# Designing a minibinder for a bacterial dehydratase

How does a small protein grip a surface that is partly oily and partly charged? The site considered here, on a putative pterin-4-alpha-carbinolamine dehydratase from bacteria, mixes aromatic and aliphatic side chains with polar and acidic ones. Covering nonpolar groups is generally favorable, but taking water away from polar groups has a cost unless they find new partners.

The target sequence is: MTERKKLESRDIDQRLGGVRGWTVANGKLHKEFQFEDFVQAFGFMSSVALIAESMNHHPEWSNVYNKVKVDLNTHSAGGISELDFEFARKVDALERPRS

The starting binder, a helical protein of 82 residues, is: SEEKYRRAVEEFMKEFNKFLKEHKDEITAEILERLIRLMRKEIEENPEVSEEVLEDPKKREKAMKLITKIFRRVVRRLFKEQ

Structure prediction before any mutation:
Amino acid sequence: MTERKKLESRDIDQRLGGVRGWTVANGKLHKEFQFEDFVQAFGFMSSVALIAESMNHHPEWSNVYNKVKVDLNTHSAGGISELDFEFARKVDALERPRS
Amino acid sequence: SEEKYRRAVEEFMKEFNKFLKEHKDEITAEILERLIRLMRKEIEENPEVSEEVLEDPKKREKAMKLITKIFRRVVRRLFKEQ
Repeated sequence: MTERKKLESRDIDQRLGGVRGWTVANGKLHKEFQFEDFVQAFGFMSSVALIAESMNHHPEWSNVYNKVKVDLNTHSAGGISELDFEFARKVDALERPRS
Repeated sequence: SEEKYRRAVEEFMKEFNKFLKEHKDEITAEILERLIRLMRKEIEENPEVSEEVLEDPKKREKAMKLITKIFRRVVRRLFKEQ
């Protein structure tokens, strides 16, 4: 079902409408998340890690106290694939609203 | 100072990824919930790593290094039967 083939730009543009707040940056699917405090950001990162293990697909990511930056691509495809969008949808489902 | 803070954050991320790799077969939702609770407790009990300190550009490097030390201690406690 989820293919590991490189998507062309028009296919990427179409799929961006199915995810919330993700963009293309440096050839990767990119989103920045902001949380109330470091512990909430840490909890989010822990949950993303479970998604990565379940999919055997791992993001490039970084954290600056309450912010997390996530970049997705599929190395074996040489770019962004449908697998990255599946990952992004699962990550979007984790995002908690700020109280 | 900003470069040093970024290196401290990178060190934390390395420790976090190492934890995930080394314990991948032991990590459950329950274990992560306990990890998060212990991290919050340790941070709340330590004024040197408070959220106010982490927002301060002059103090956040040391605070992030302390968070990494706290993280190592919490992981050790979580997976060692003592």

However plausible they look, all the structures and binding effects here are computed, and none has been measured. Every mutation is in the binder, and each design is built from the best design so far and compared with it.

## Leu35Tyr + Glu55Val + Phe71Lys

Does predicted binding drop with Leu35Tyr + Glu55Val + Phe71Lys? Yes, it drops, and the starting design stays in place.

Neither binder settles into a reliable position on the target, so contacts cannot explain the result. The mutations add a phenol to helix 2, remove a charge from helix 3 and replace an aromatic ring in helix 4 with a charged chain. That last change could disturb nonpolar packing, but its effect cannot be separated from the others.

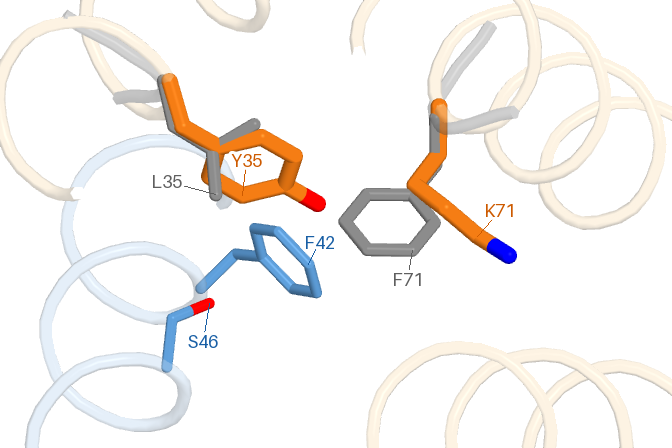
Leu35Tyr and Phe71Lys near target Phe42 and Ser46, with the old binder laid onto the new pose; old side chains are gray, new ones orange and target residues blue. In every panel, a dashed line is a polar contact in that particular model; the description keeps to bonds found in a majority of the models.

## Met13Ile

Does Met13Ile make a better or a worse binder? Neither; predicted binding stays comparable, and the mutation is not kept.

This helix 1 position trades a flexible nonpolar chain for a branched one of similar size. Their shared character may be why little changes, although the docking is too uncertain in both cases to tell.

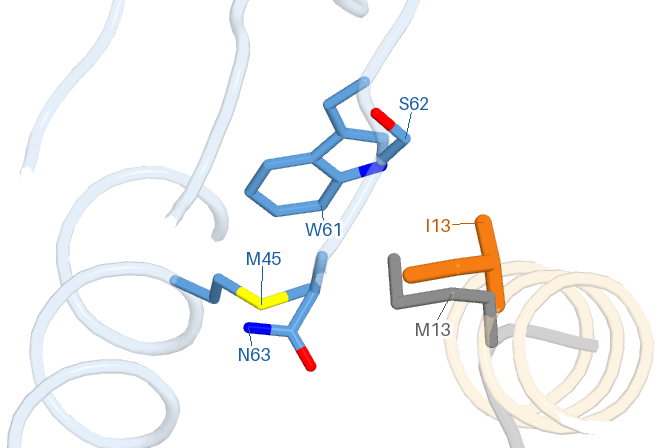
Met13Ile with target Met45, Trp61, Ser62 and Asn63.

## Met39Arg

What does Met39Arg do to binding? It is predicted to become weaker, so Met39 stays.

Arginine puts a strongly hydrated positive charge where helix 2 had a nonpolar chain. That would be costly if the position needs to be buried, but this is only an inference, since neither version docks convincingly.

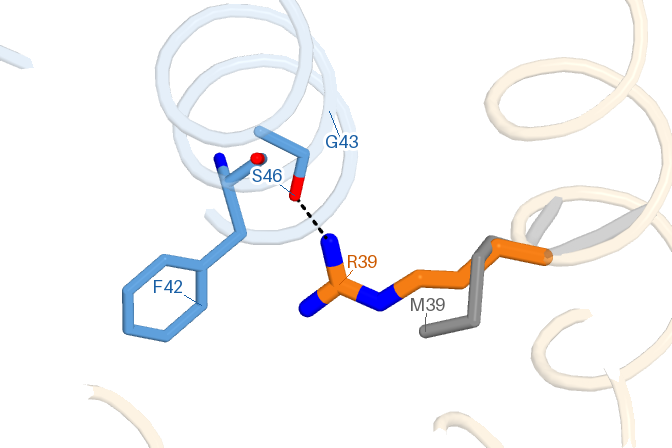
Met39Arg near target Phe42, Gly43 and Ser46, with the old binder superimposed on the new pose.

## Leu20Arg

Say we engineer Leu20Arg into the binder: gain, loss or no real change? A predicted loss, and the mutation is dropped.

A compact nonpolar residue in helix 1 becomes long and charged. The position may need leucine's ability to pack away from water, though there is no trustworthy model of the complex to check this against.

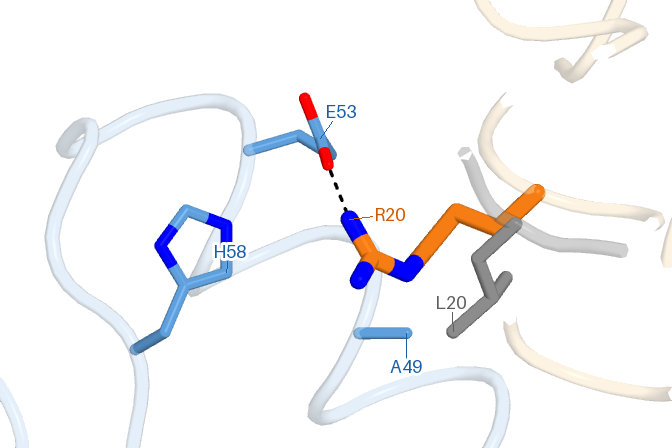
Leu20Arg with target Ala49, Glu53 and His58.

## Phe12Met + Leu32His + Leu35Phe + Phe71Leu

Would switching to Phe12Met + Leu32His + Leu35Phe + Phe71Leu improve the binder? No, it is a predicted setback, and none of these mutations is retained.

Helices 1 and 4 each lose an aromatic ring, while helix 2 gains a polar imidazole and a phenyl ring. The binding arrangement remains unresolved, and no single mutation can be blamed.

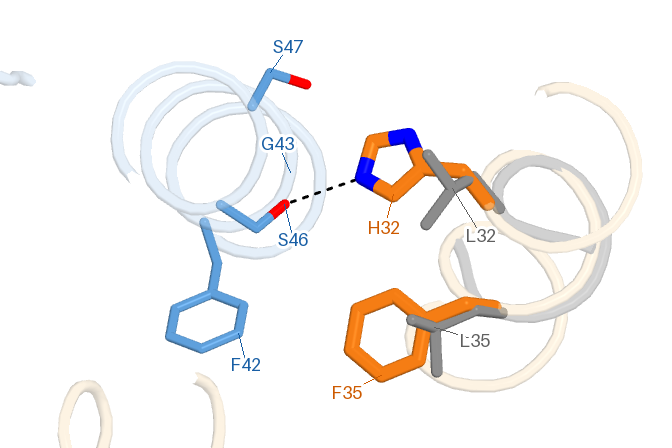
Leu32His and Leu35Phe near target Phe42, Gly43, Ser46 and Ser47, with the old binder overlaid on the new pose.

## Leu32Tyr

Is it true, as a colleague thinks, that the Leu32Tyr design binds more poorly? Yes, according to the prediction, so the starting sequence remains the best design so far.

Tyrosine is larger and less adaptable in shape than leucine. A rigid ring may fit badly at this helix 2 position, but no dependable contacts are available to confirm that.

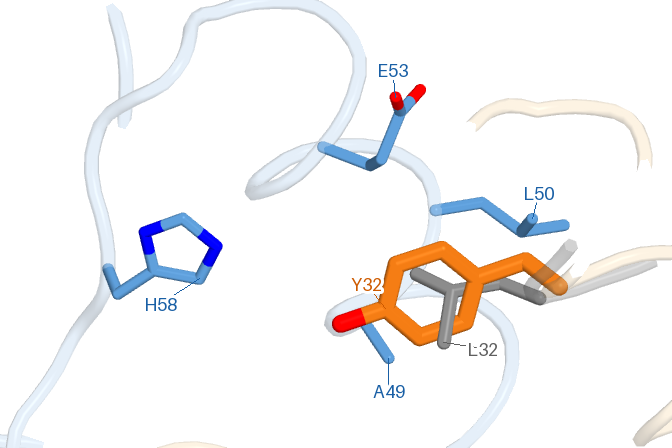
Leu32Tyr near target Ala49, Leu50, Glu53 and His58, with the old binder placed on the new pose.

## Leu54Met

Does predicted binding drop with Leu54Met? No, it climbs, and this becomes the best design so far.

The binder now takes up a well-defined position, with Met54 in helix 3 resting against target Tyr65. Methionine is longer and more flexible than leucine, and its polarizable sulfur suits aromatic neighbors. Reaching that ring may be what helps the complex settle.

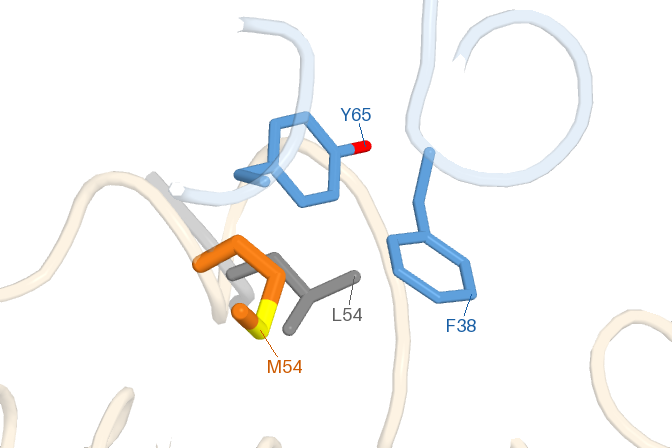
Leu54Met with target Phe38 and Tyr65.

## Lys24Arg

Is the binder better or worse with Lys24Arg? Neither; its computed binding is about the same, and Lys24 stays for now.

This residue lies in the loop after helix 1. Lysine only grazes target Glu53, and so does arginine. The positive charge is preserved and no firm pairing forms, which fits the lack of change.

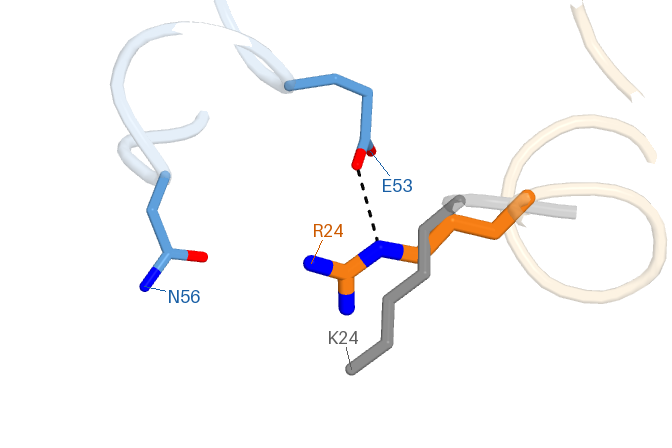
Lys24Arg with target Glu53 and Asn56.

## Phe16Ser

What consequence does Phe16Ser have? Predicted binding becomes far weaker, and the design is discarded.

Phe16 projects from helix 1 into a cluster formed by target Phe42, Met45 and Trp61. With serine there, the binder no longer has a clear docking position. A small hydroxyl-bearing side chain cannot fill the space of a phenyl ring, so the mutation probably removes a central hydrophobic anchor.

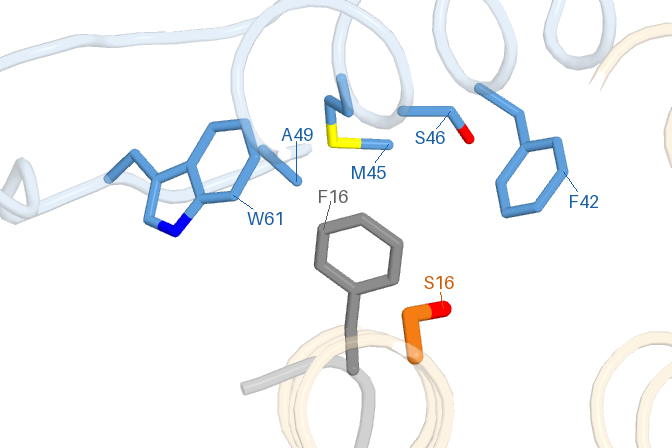
Phe16Ser with target Phe42, Met45, Ser46, Ala49 and Trp61.

## Leu32Phe + Met39Ala + Arg40Glu

Suppose we introduce Leu32Phe + Met39Ala + Arg40Glu: is that a gain, a loss or no real change? A large predicted loss, so all three are left behind.

Before these helix 2 mutations, Leu32 lies against target Ser46 and Leu50, and Met39 against target Phe42. Arg40 touches target Val39 and forms a salt bridge with target Asp37. Afterward, the docking becomes uncertain. Extra bulk at 32, lost packing at 39 and a negative charge facing the aspartate are all plausible causes.

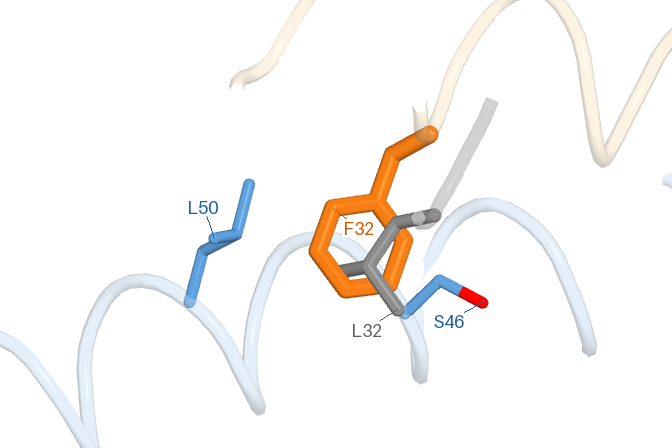
Leu32Phe with target Ser46 and Leu50.

## Leu20Lys

Would Leu20Lys improve on the best design so far? No, it is a major setback in predicted binding, and Leu20 stays.

Leucine covers the methyl group of target Ala49, whereas the lysine version finds no convincing fit. Arginine also fares poorly here. Together they suggest that this spot needs nonpolar packing, and that the acidic target Glu53 nearby does not make a positive charge worthwhile.

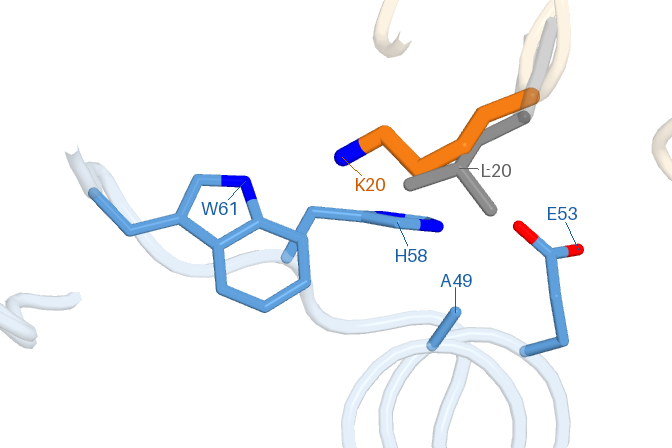
Leu20Lys near target Ala49, Glu53, His58 and Trp61, with the variant laid onto the earlier design's pose.

## Val9Ser

A colleague expects Val9Ser to weaken binding; does the prediction agree? No, it points to much stronger binding, and Ser9 joins Met54 in the best design so far.

Both valine and serine sit against target Val64, so the contacts do not explain the gain. Perhaps a smaller, unbranched side chain lets helix 1 seat more comfortably, or a hydroxyl better suits the polar backbone nearby.

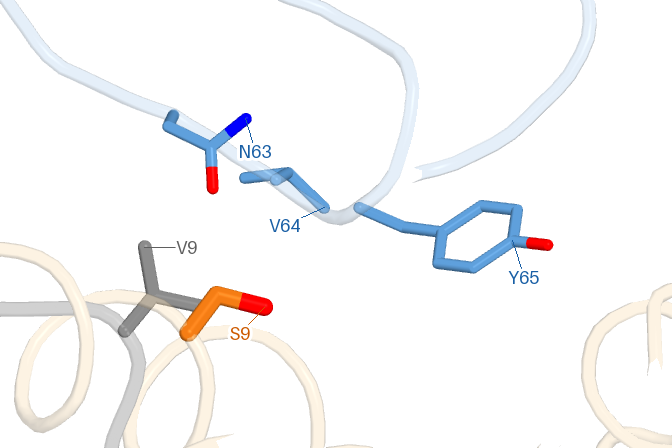
Val9Ser with target Asn63, Val64 and Tyr65.

## Tyr5Phe

Does computed binding fall with Tyr5Phe? No, it holds steady, and Tyr5 is retained.

Near the start of helix 1, tyrosine leans on target Val64. Phenylalanine keeps that contact and also reaches target Tyr65. The shared ring seems to do the useful work, with neither the hydroxyl nor the added contact making an evident difference.

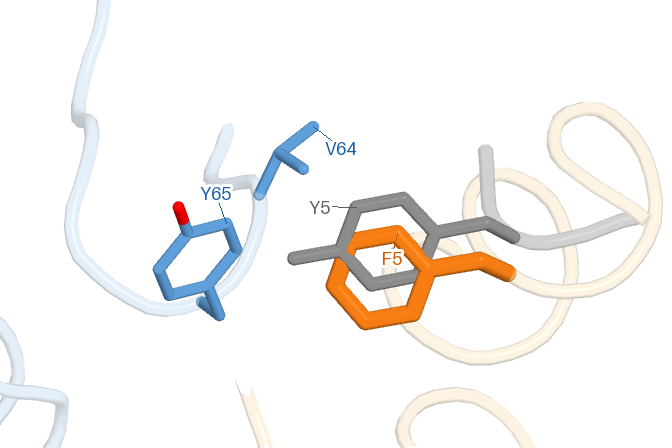
Tyr5Phe with target Val64 and Tyr65.

## Lys14Arg + Lys24Arg + Glu51Asp

Does Lys14Arg + Lys24Arg + Glu51Asp give a better or a worse binder? A better one by prediction, and all three mutations are carried forward.

Position 14 in helix 1 has no lasting contact with the target in either form. Arg24 now lies against target Glu53 and makes a salt bridge, where lysine only brushed it. In helix 3, Glu51 was marginally in touch with target Glu36 and Tyr65, while the shorter Asp51 hydrogen-bonds to Tyr65.

Both new polar pairings could help. Lys24Arg alone made no difference in an earlier background, however, and this design cannot assign the credit.

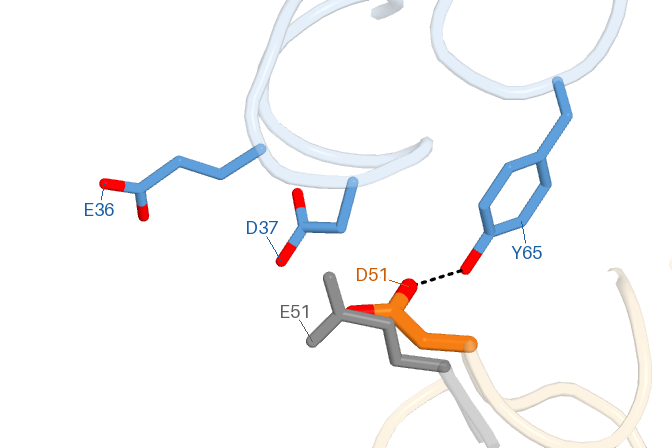
Glu51Asp with target Glu36, Asp37 and Tyr65.

## Ile67Val

How does Ile67Val affect binding? It is predicted to weaken, so Ile67 stays.

From helix 4, isoleucine contacts both target Phe38 and Tyr65. Valine, one carbon shorter, keeps Phe38 but loses Tyr65. The extra reach appears to matter for filling the space beside these rings.

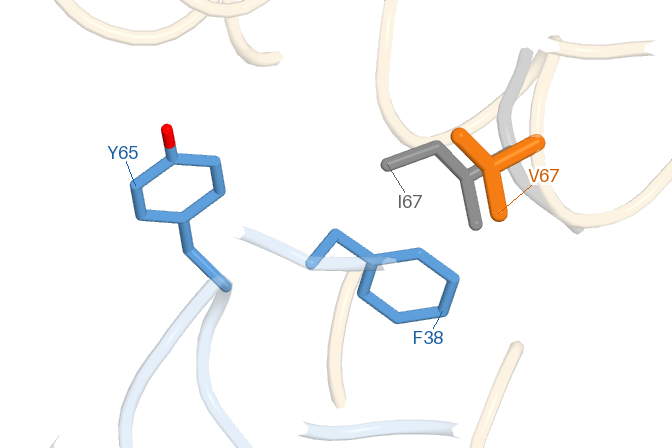
Ile67Val with target Phe38 and Tyr65.

## Ile36Val

Say we make Ile36Val: gain, loss or no real change? No real change is predicted, and the best design so far keeps Ile36.

Isoleucine in helix 2 covers target Phe42, Gly43 and Ser46, and valine gives up only Ser46. The same shortening that hurts at position 67 is tolerated here, perhaps because touching a small polar residue is worth less than touching an aromatic ring.

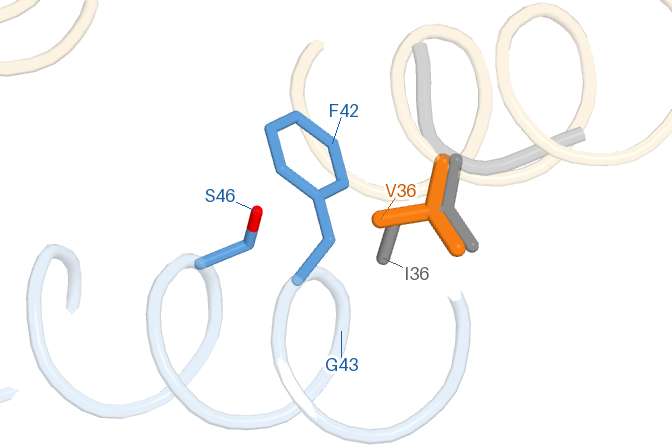
Ile36Val with target Phe42, Gly43 and Ser46.

## Met13Ser

Would adopting Met13Ser be an improvement? No, it is a severe predicted setback, and Met13 remains.

Methionine stretches across target Met45, Trp61, Ser62 and Asn63. Serine replaces that broad packing with a hydrogen bond to the backbone of Asn63, apparently a poor trade. Since isoleucine was tolerated earlier, albeit in an uncertain complex, nonpolar bulk may matter more here than methionine itself.

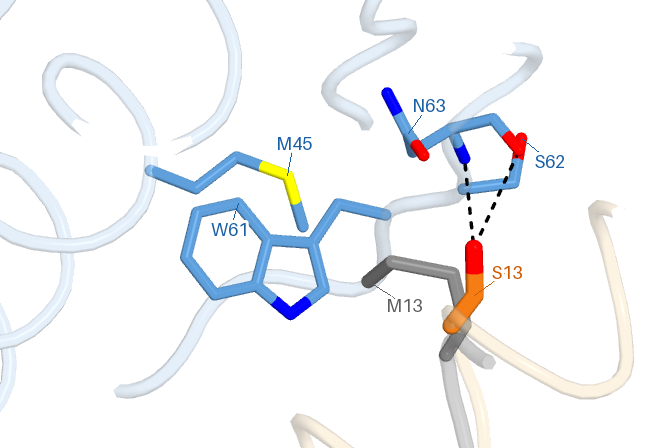
Met13Ser with target Met45, Trp61, Ser62 and Asn63.

## Phe16Met + Ile27Thr + Ile67Thr

Does Phe16Met + Ile27Thr + Ile67Thr bind more poorly, as a colleague suspects? Yes, far more poorly in the prediction, and the design is set aside.

Met16 keeps the phenylalanine's target partners, Phe42, Met45 and Trp61, and adds Ser46. In the loop, Thr27 settles against target Leu50, which isoleucine hardly reached. Thr67 keeps target Phe38 but, like valine, loses Tyr65.

Helix 1 contacts also rearrange. Binder Tyr5 and Ser9 gain hydrogen bonds to the target backbone at Tyr65 and Asn63 respectively, and binder Leu20 reaches target Ser46. Meanwhile, Ser9 leaves target Val64, Met13 leaves target Asn63, and Asn17 loses its hydrogen bond to target Trp61. The new contacts may simply fail to replace the ring at 16 and the reach at 67, though no mutation is isolated here.

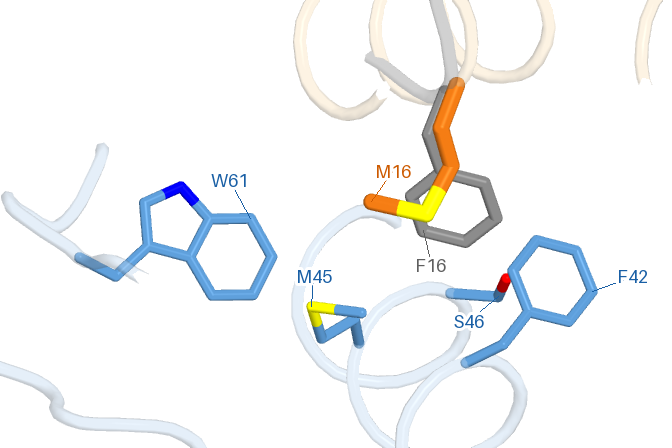
Phe16Met near target Phe42, Met45, Ser46 and Trp61, with the old binder superimposed on the new pose.

## Ile27Leu + Leu32Met + Ile36Val + Lys41Arg

Does predicted binding drop with Ile27Leu + Leu32Met + Ile36Val + Lys41Arg? No, it rises, and all four mutations are kept.

Leu27 lightly touches target Leu50, as isoleucine did, and now skims Glu53 too. In helix 2, Met32 preserves leucine's packing on target Ser46 and Leu50, and Val36 again holds target Phe42 and Gly43 while losing Ser46. Neither lysine nor arginine at 41 engages the target consistently.

These small differences do not explain the gain. Ile36Val was neutral alone, which points toward the other mutations or their combination.

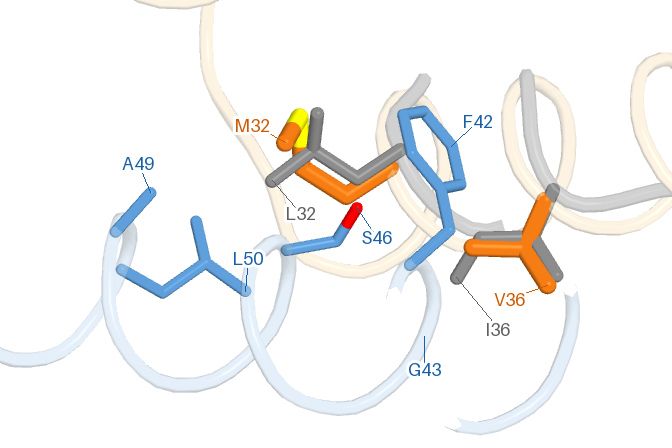
Ile36Val and Leu32Met with target Phe42, Gly43, Ser46, Ala49 and Leu50.

## The resulting binder

This last design is the best overall, with a confidently modelled interface and far better predicted binding than the start. It carries Val9Ser + Lys14Arg + Lys24Arg + Ile27Leu + Leu32Met + Ile36Val + Lys41Arg + Glu51Asp + Leu54Met.

Its sequence is: SEEKYRRASEEFMREFNKFLKEHRDELTAEIMERLVRLMRREIEENPEVSDEVMEDPKKREKAMKLITKIFRRVVRRLFKEQ

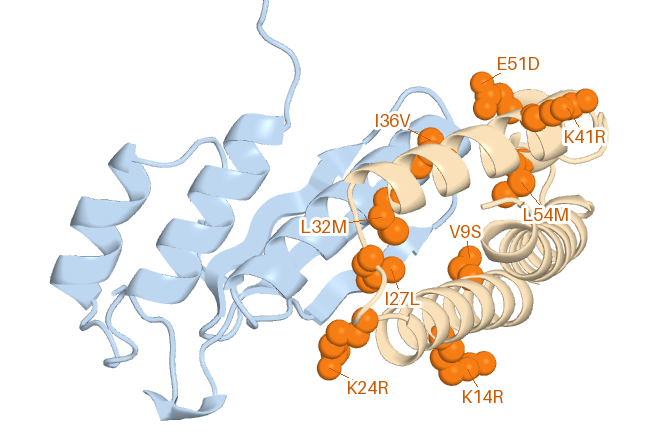
The whole final complex, with the target in pale blue, the binder in pale orange and side chains that differ from the start as orange spheres.

## What does this target want from a binder?

The predictions favor broad nonpolar coverage of the target's aromatic residues. Binder Phe16 and Met13 supply bulk against target Met45 and Trp61, and Leu20 covers target Ala49. Target Phe42 is surrounded by binder Phe12, Phe16, Leu35, Val36, Met39 and Phe71. Binder Phe12, Ile43 and Ile67 meet target Phe38, while Met54 and Ile67 have the length to reach target Tyr65.

Elsewhere, the favored choices are a small serine at binder position 9, either aromatic tested at 5, isoleucine or valine at 36, and leucine or methionine at 32. Polar pairings complete the modelled interface: binder Asn17 with target Trp61, Arg24 with Glu53, and Asp51 with Tyr65, though their individual worth is not established.

The predictions argue against serine at binder positions 13 or 16, positive charge at 20 or 39, a shorter chain at 67 and, more tentatively, a ring at 32. Above all, they favor preserving hydrophobic packing over trading it for an extra hydrogen bond.